# Tuning a minibinder against a 3'-5' exonuclease

The target is a 3'-5' exonuclease from Streptomycetaceae.

Target sequence: MSWHLTPLVGFDVESTGVDPESDRIVTAAVLWVGPQRSANAEDNAIRWKAIDRYGWVANPGVEIPEGAAKLHNITTEHARAVGRPAARVVQEIGIALAERIAEGTPIVAMNAVYDLTMLDRELQRHGHRPLAVQAGREPVVVDPLVLDRQVDRYRRGKRTLTALCQHYGVKLDDAHEAAADALAAIRVAVAIAERHPAIGGASIADLHTAQTAWAGEQADNLRQYLARQNRDVSGVHGHWPLIPRQGVAR

Starting binder: MARRSYRKYNFGNRYAMRRAAASAMKQSKGDGDDIDEEELDKLADELEEEYNKDMADEALKEEEEQ

Predicted structure:
């Protein structure tokens, strides 16, 4: 059975910003979803339904910049009033994901290097073991951004989650809300797999390996372009699905 | 200060585009000036569009050479 017709885990975080070395998780969602066939056997339609759903609001212990709060609607005051201690939230996210990773369930995350690196640094900050260590195996990841750039290399315009949802005909309610974004990312990944047999027909292990290479190629292409334009290239990296911790990676 | 990003789309390749745009703005405005986040986002959009066009143009050249 193709990976996109079996259970998947969606993962999304909203945060104080995009620097995993200093920014903190504010909200997160982990959605374990699977296909559910129609009760009408002649219809044989597959529908996606949550098997299990986890959501968190953390008190990050730092101010949430107004710019971040405008995106995800969680202010510093709100997080202080209803958010749970960050160390506990991060621990619970790790447990929820590690359980699915240990079973071999793919993790779907839009621009996965962001969410997974953010979580990795939060785990480190709060004294918890890396996700792969907790799970006893490396996560297998599906990233709609990496996939879309590979299968439709020359399409112009932004490739935000909203833009991909429009392109693939996926409804997105409440953009920047973690559960809605996680579900939309799953649906985009499935739509890509349905339109592109090379993606949907690949083994999940091969697809993960391919995405690592594709992310590297996408970064190299950007680096070469910026260099030809005599622009600063120091921000370019090709790590995927995680930026290694300093002192561990080469 | 204005280079601080809150959108996760601005991580990865888009981060590099924003950094490249910010470096060019500092050259034209001077080192001490803060960068307007809205202006930086607009310039990064323009750079991303230029990049996507360049990739498409390079692909057409390679096909014509085949």
């Amino acid at each position: 059975m193709s990976w996109h017709l079996t259970p998947l885990v969606g993962f999304d975080v909203e945060s104080t910003g995009v620097d995993p070395e200093s920014d903190r998780i504010v909200t997160a969602a982990v959605l374990w979803v699977g296909p559910q066939r129609s009760a009408n056997a002649e219809d044989n339609a597959i529908r996606w339904k949550a098997i299990d759903r986890y959501g968190w609001v953390a008190n990050p212990g730092v101010e949430i910049p107004e710019g971040a709060a405008k995106l995800h609607n969680i202010t510093t005051e709100h997080a202080r009033a209803v958010g749970r201690p960050a160390a506990r939230v991060v621990q619970e996210i790790g447990i929820a994901l590690a359980e699915r990773i240990a079973e071999g369930t793919p993790i779907v995350a839009m621009n996965a290097v962001y969410d997974l690196t953010m979580l990795d640094r939060e785990l480190q900050r709060h004294g918890h073991r890396p996700l792969a260590v907790q799970a006893g195996r490396e996560p297998v990841v599906v990233d709609p951004l990496v996939l879309d750039r590979q299968v439709d290399r020359y399409r112009r315009g932004k490739r935000t989650l909203t833009a991909l949802c429009q392109h693939y005909g996926v409804k997105l309610d409440d953009a920047h809300e973690a559960a809605a974004d996680a579900l939309a990312a799953i649906r985009v990944a499935v739509a890509i797999a349905e339109r592109h047999p090379a993606i949907g027909g690949a083994s999940i292990a091969d697809l993960h390996t391919a995405q690592t290479a594709w992310a590297g190629e996408q970064a190299d292409n950007l680096r070469q372009y910026l260099a030809r334009q005599n622009r600063d290239v120091s921000g370019v990296h090709g790590h995927w699905p995680l930026i290694p911790r300093q002192g561990v990676a080469r | 200060m204005a280079r601080r990003s809150y959108r996760k789309y601005n991580f990865g390749n888009r981060y590099a585009m924003r950094r490249a745009a910010a470096s060019a703005m500092k050259q034209s405005k001077g080192d001490g000036d803060d960068i307007d986040e809205e202006e930086l986002d607009k310039l990064a959009d323009e750079l991303e569009e230029e990049y996507n066009k360049d990739m498409a143009d390079e692909a057409l050249k390679e096909e014509e050479e085949q």

Every structure and binding effect described here is computed, not measured.

## 1. Tyr6Arg + Ala56Ile

Binder loop residue Tyr6 rests on the target's Pro65, Gly67 and Ala68, while Ala56, in helix 2, meets target Tyr154. The pair is predicted to weaken binding. Arg6 forms a salt bridge with target Asp181, and Ile56 also reaches target Arg156. But the binder shifts and loses its links to target Val18 and Asp23, which may outweigh those gains.

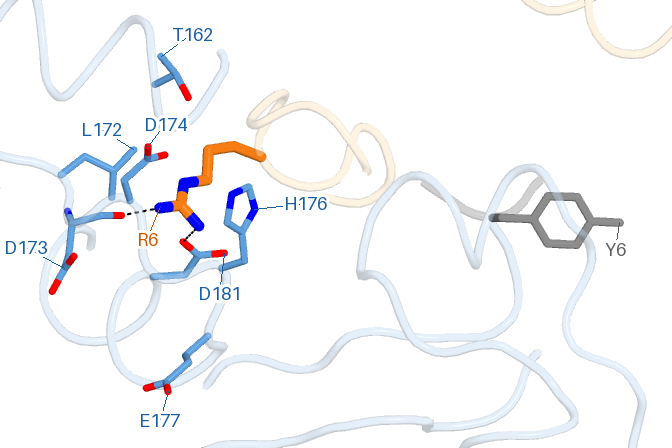
Tyr6Arg near target Asp181 and His176, old binder overlaid on the new pose, with the old side chain gray, the new one orange and target residues blue. Only one of the repeated predictions is pictured each time, with dashes for its possible hydrogen bonds; the text goes by what most predictions agree on, which may be fewer bonds.

## 2. Asn13Leu + Ala16Leu

Loop residue Asn13 touches target Leu222, and Ala16, in helix 1, lies against target Gly235 and Val236. Computed binding falls sharply. The model cannot place this binder reliably, so crowding by the leucines is only a guess.

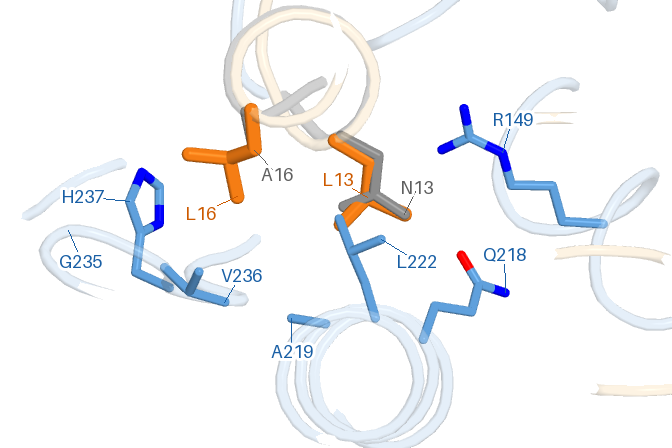
Asn13Leu + Ala16Leu near target Leu222, Gly235 and Val236.

## 3. Tyr15Pro + Ala56Leu

Tyr15, in helix 1, covers target Gly235, and Ala56 touches target Tyr154. The mutations are predicted to be deleterious. Leu56 keeps its partner, but Pro15 only grazes target Val18 and the binder moves. Losing the ring may matter, and proline can also disturb a helix.

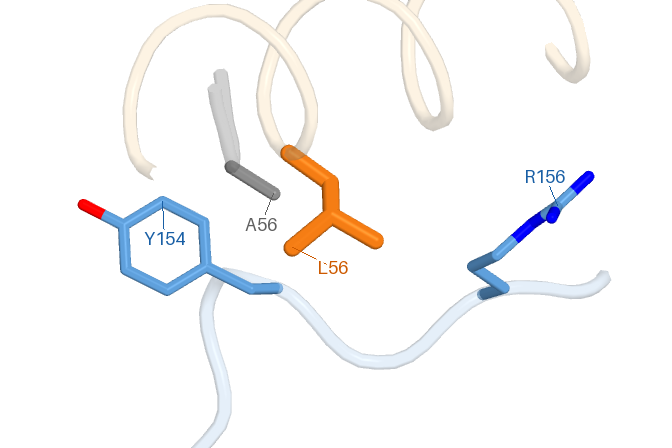
Ala56Leu beside target Tyr154 and Arg156.

## 4. Arg14Glu + Ala56Val

Arg14, in helix 1, sits near the like-charged target Lys158, and Ala56 again starts on target Tyr154. Computed binding goes down. Val56 holds that contact, but Glu14 finds no lasting partner, and the shifted binder loses its backbone hydrogen bond to target Val18. Larger residues at 56 have yet to pay off, though none was tried alone.

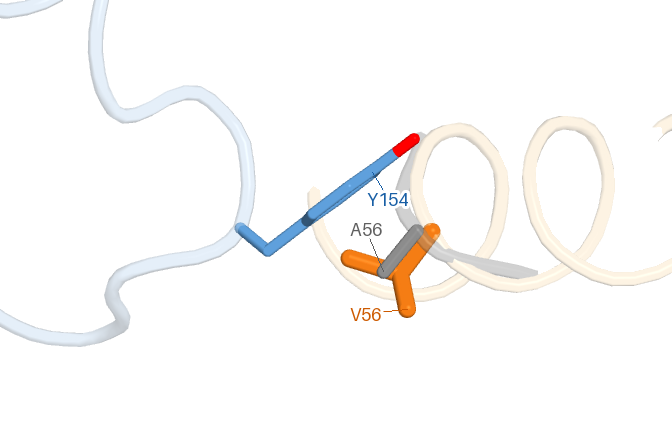
Ala56Val beside target Tyr154.

## 5. Lys8Ser + Tyr51Ser

Loop residue Lys8 forms salt bridges with target Asp12 and Asp115. Tyr51, in helix 2, nestles against target Asn221, Leu222 and Tyr225. By the model, the mutant is less likely to bind. Ser8 merely brushes target Thr160, and Ser51 retains only Tyr225. Serine probably offers too little for either the acidic site or the helix surface.

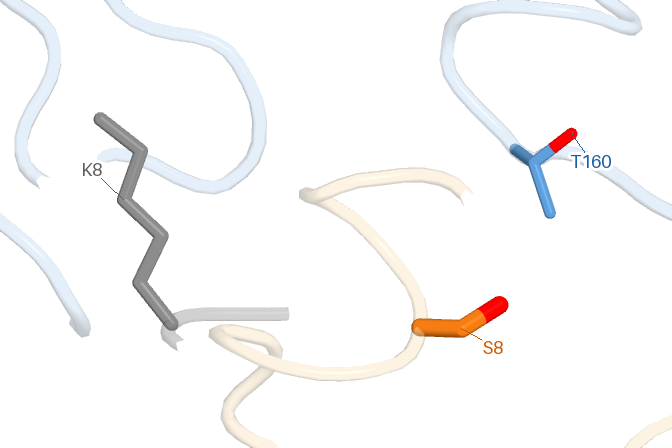
Lys8Ser near target Thr160, with the old binder overlaid on the new pose.

## 6. Gly12Pro + Arg19Lys + Leu47Phe

Loop residue Gly12 hardly reaches target His237. Arg19, in helix 1, bonds to target Asp232 and Ser234, and Leu47, in helix 2, touches target Leu226 and Arg231. The combination is predicted to strengthen binding, and it replaces the starting binder as the current lead.

Pro12 skims target Asn111, Lys19 rests on target Gly235, and Phe47 stays on Arg231. The binder settles differently, gaining salt bridges from its Glu50 to target Arg231 and its Asp57 to target Arg156. Proline may stiffen the loop usefully, but no single mutation can be credited.

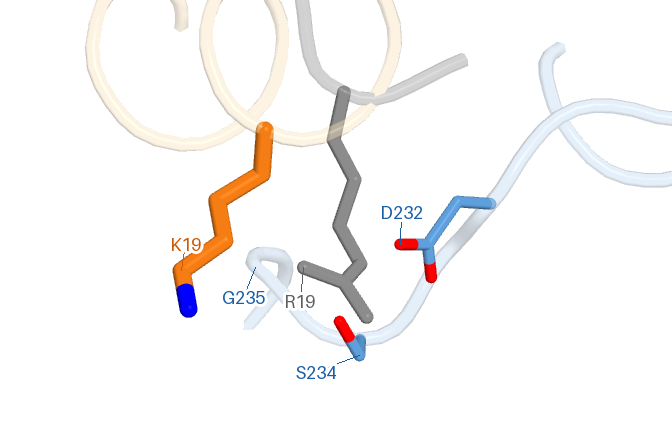
Arg19Lys near target Asp232, Ser234 and Gly235.

## 7. Tyr9Asp + Asp45Leu + Phe47Tyr

In the current lead, loop residue Tyr9 contacts target Gly17, Val18, Leu71 and Tyr114. Asp45, in helix 2, has no regular partner, and Phe47 meets target Arg231. This step is predicted to weaken binding. Leu45 remains unengaged and Tyr47 keeps Arg231, but Asp9 leaves the ring's patch as the pose changes. A small charged group seems a poor substitute on that largely nonpolar surface.

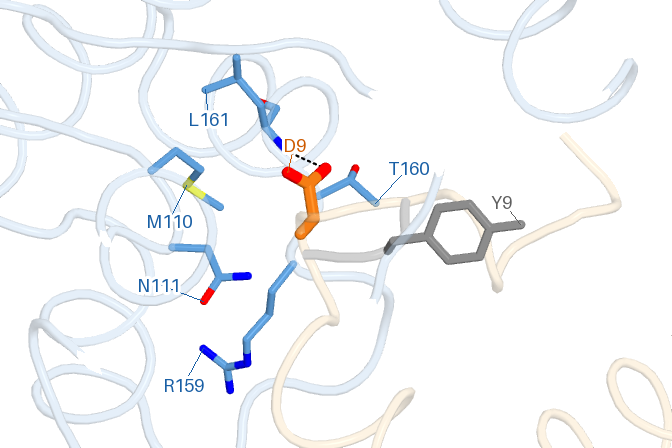
Tyr9Asp near target Asn111 and Thr160, with the old binder overlaid on the new pose.

## 8. Arg18Leu + Asp57Leu

Arg18, in helix 1, leans on target Val18, while Asp57, in helix 2, pairs with target Arg156. Predicted binding drops. Neither leucine keeps a steady hold on the target, so the step apparently gives up reach and a charge pair for little return.

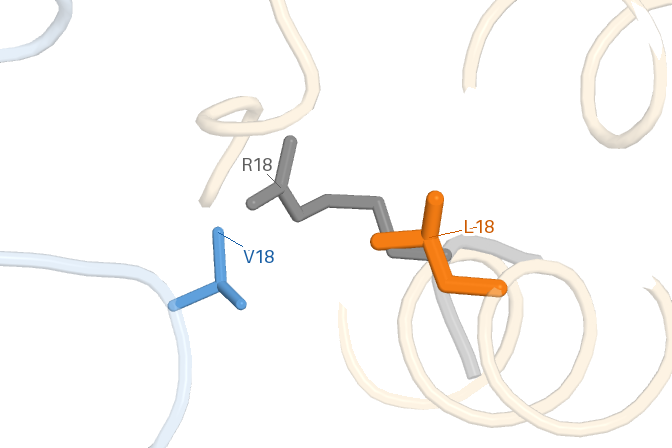
Arg18Leu beside target Val18.

## 9. Ser5Gly + Phe11Glu

In the loop, Ser5 touches target Thr160, and Phe11 only grazes target Asn111 and Leu145. Computed binding goes up, making this the current lead. Gly5 lets go of the target, and Glu11 now lies on Thr160. The binder's Tyr9 gains a hydrogen bond to the backbone of target Ala68, and its Pro12 meets target Arg159. Together, a flexible glycine and the removal of an underused ring may let the loop seat better.

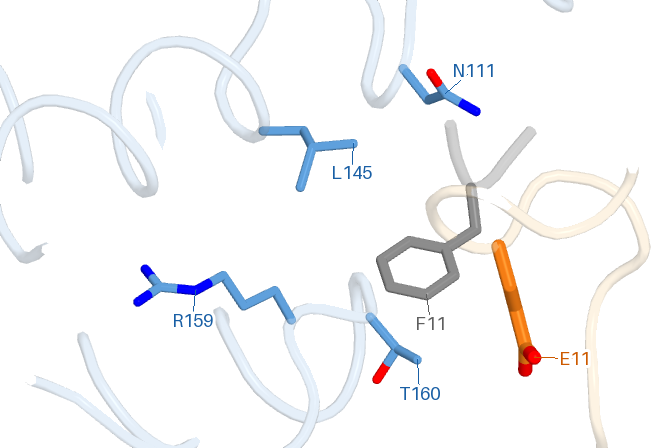
Phe11Glu among target Asn111, Leu145, Arg159 and Thr160.

## 10. Asn13Trp + Asp57Glu

Asn13 now hydrogen-bonds to target Arg149 and touches target Leu222, while Asp57 pairs with target Arg156. The model rates this variant less likely to bind. Glu57 preserves the salt bridge. Trp13 adds contact with target Gln218 but loses the hydrogen bond, and the binder's Asn10 releases target Asp115. The bulky ring may be displacing the loop.

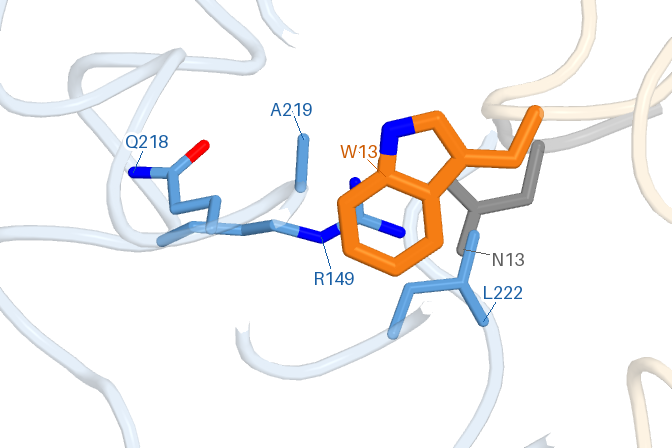
Asn13Trp near target Arg149, Gln218 and Leu222.

## 11. Pro12Asp + Tyr51Leu + Asn52Trp

Pro12 sits against target Leu145, Arg159 and Thr160. Tyr51 lines target Asn221, Leu222 and Tyr225, and Asn52, in helix 2, bonds to the backbone of target Gly157. The trio is predicted to be strongly deleterious. Asp12 gains a salt bridge to target Arg149 but abandons proline's contacts. Leu51 and Trp52 still touch the target, yet both lose hydrogen bonds to its backbone. One new charge pair probably cannot repay all that.

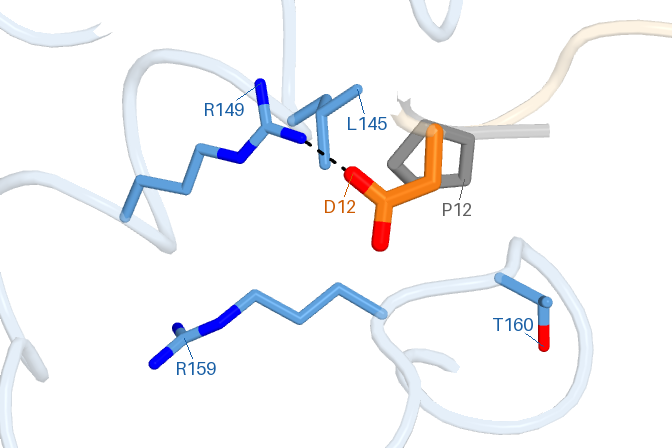
Pro12Asp among target Leu145, Arg149, Arg159 and Thr160.

## 12. Asn10Asp + Asn13Asp + Asp54Gln

Loop residue Asn10 hydrogen-bonds to target Met110, Asn111 and Asp115, and Asn13 to target Arg149. Asp54, in helix 2, touches target Tyr225 and pairs with target Arg228. Computed binding declines. Asp13 makes a salt bridge with Arg149, but Gln54 loses the one with Arg228. Asp10 also brings negative charge close to target Asp12 and Asp115, a likely source of repulsion.

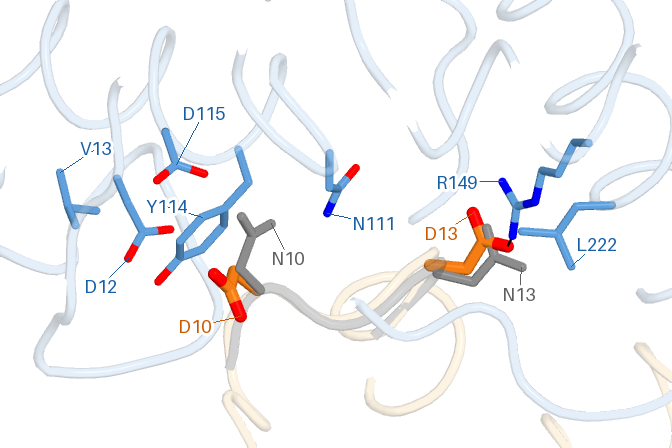
Asn10Asp + Asn13Asp near target Asp12, Asn111, Asp115 and Arg149.

## 13. Asn10Ser + Lys19Ile + Glu63Asp

Asn10 holds the same hydrogen bonds, Lys19 touches target Gly235, and Glu63, in helix 2, bonds to target Tyr154. The step is predicted to be neutral, and the current lead stays. Ser10 keeps a backbone bond to target Asn111, Ile19 adds contact with target Asp232, and Asp63 retains Tyr154. Avoiding negative charge at 10 may matter more than asparagine's full network, though a new salt bridge from binder Glu48 to target Arg149 could mask a loss.

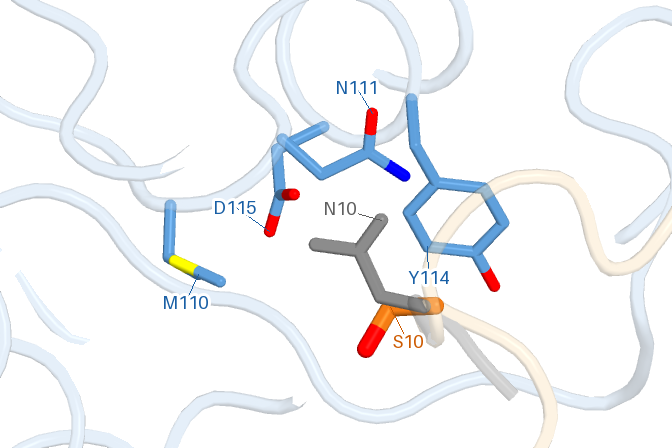
Asn10Ser near target Met110, Asn111, Tyr114 and Asp115.

## 14. Arg4Val + Lys53Arg

Loop residue Arg4 has no persistent partner, and Lys53, in helix 2, lies against the like-charged target Arg156. Computed binding is essentially unchanged, so neither mutation is kept. Val4 and Arg53 both lack stable target contacts, suggesting that these positions contribute little.

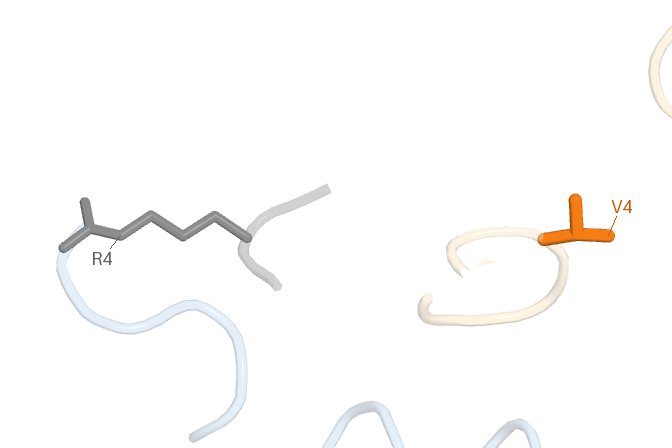
Arg4Val, with the old binder overlaid on the new pose and no target residue close enough to draw.

## 15. Tyr15Asn + Ala20Arg + Asp54Tyr

Tyr15 spans target Val18, Asp19 and Gly235. Ala20, in helix 1, lightly touches the area around target Arg231, and Asp54 pairs with target Arg228. By the model, this binder is much less likely to bind. Asn15 loses contact, Arg20 puts positive charge beside Arg231, and Tyr54 trades the salt bridge for a hydrogen bond. These costs plausibly add up, and the pose shifts too.

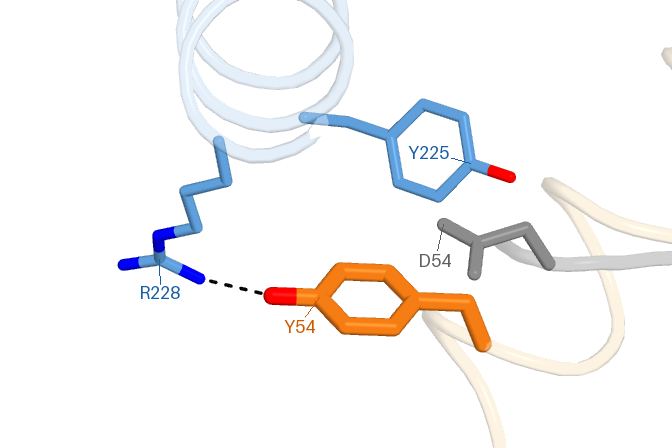
Asp54Tyr beside target Tyr225 and Arg228.

## 16. Tyr9Glu + Tyr15Leu

Tyr9 covers target Thr16, Gly17, Val18, Ala68 and Leu71, while Tyr15 spans target Val18, Asp19 and Gly235. The pair is predicted to weaken binding. Glu9 keeps some packing but loses the Ala68 hydrogen bond and approaches the like-charged target Glu14. Leu15 retains only Asp19. Both sites appear to suit a broad ring.

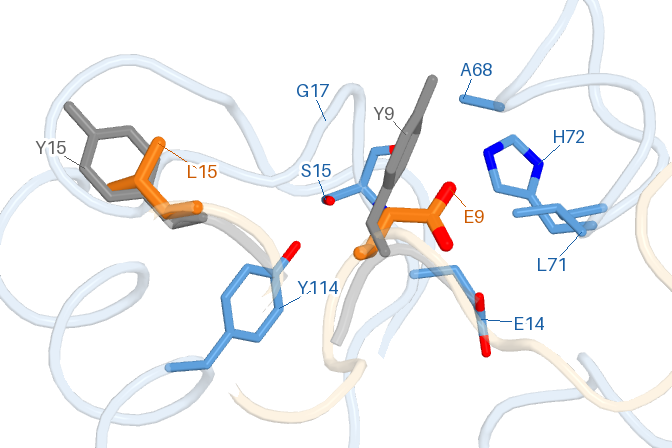
Tyr9Glu + Tyr15Leu, with target residues including Glu14, Gly17, Ala68 and Leu71.

## 17. Tyr9Ala + Glu11Asp + Glu50Tyr

Tyr9 occupies the same patch, Glu11 rests on target Thr160, and Glu50, in helix 2, just reaches target Tyr225. Computed binding goes down steeply. Asp11 pairs with target Arg149 and Tyr50 remains marginal, while Ala9 holds only target Val18. The binder shifts and other loop contacts fall away, consistent with Tyr9 anchoring the loop.

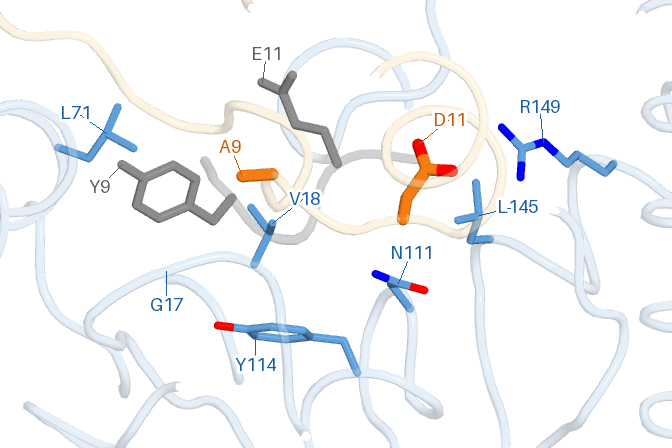
Tyr9Ala + Glu11Asp near target Val18, Leu71 and Arg149.

## What this target wants

The best design comes from step 9 and carries Ser5Gly + Phe11Glu + Gly12Pro + Arg19Lys + Leu47Phe. It is predicted to bind far better than the starting binder, with a confidently modelled interface.

Final binder: MARRGYRKYNEPNRYAMRKAAASAMKQSKGDGDDIDEEELDKLADEFEEEYNKDMADEALKEEEEQ

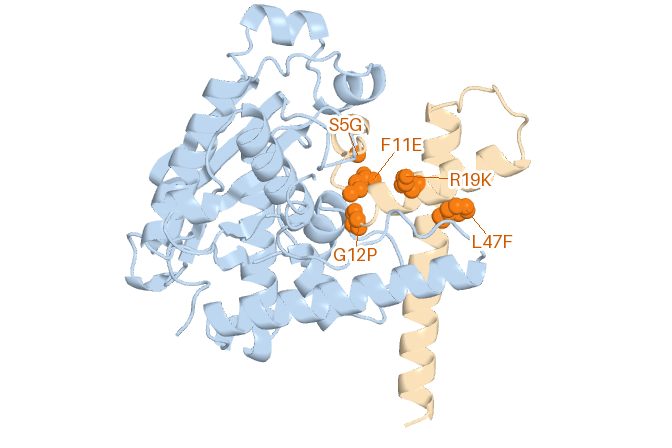
The final complex, with the target pale blue, the binder pale orange and the side chains that differ from the start as orange spheres.

Mutations always came in groups, so preferences at single positions are inferences. In the binder's loop, the predictions favor a positive Lys8 facing target Asp12, Glu14 and Asp181, and an aromatic Tyr9 between target Val18 and Leu71. They also favor a small, neutral polar residue at 10, proline at 12 and asparagine at 13, with Gly5 and Glu11 as a pair.

In the binder's helices, they favor Tyr15 across target Val18 and Gly235, Tyr51 on target Leu222 and Tyr225, and Asn52 bonding to target Gly157. Acidic residues at 54 and 57 complement target Arg228 and Arg156. Positions 4, 19, 53 and 63 look more tolerant.

The predictions argue against replacing the tyrosines at 9, 15 and 51, adding bulk at 13, 16 or 56, and placing negative charge at 9 or 10 or positive charge at 20. A new salt bridge is not expected to help much if the binder gives up existing packing and hydrogen bonds along the way.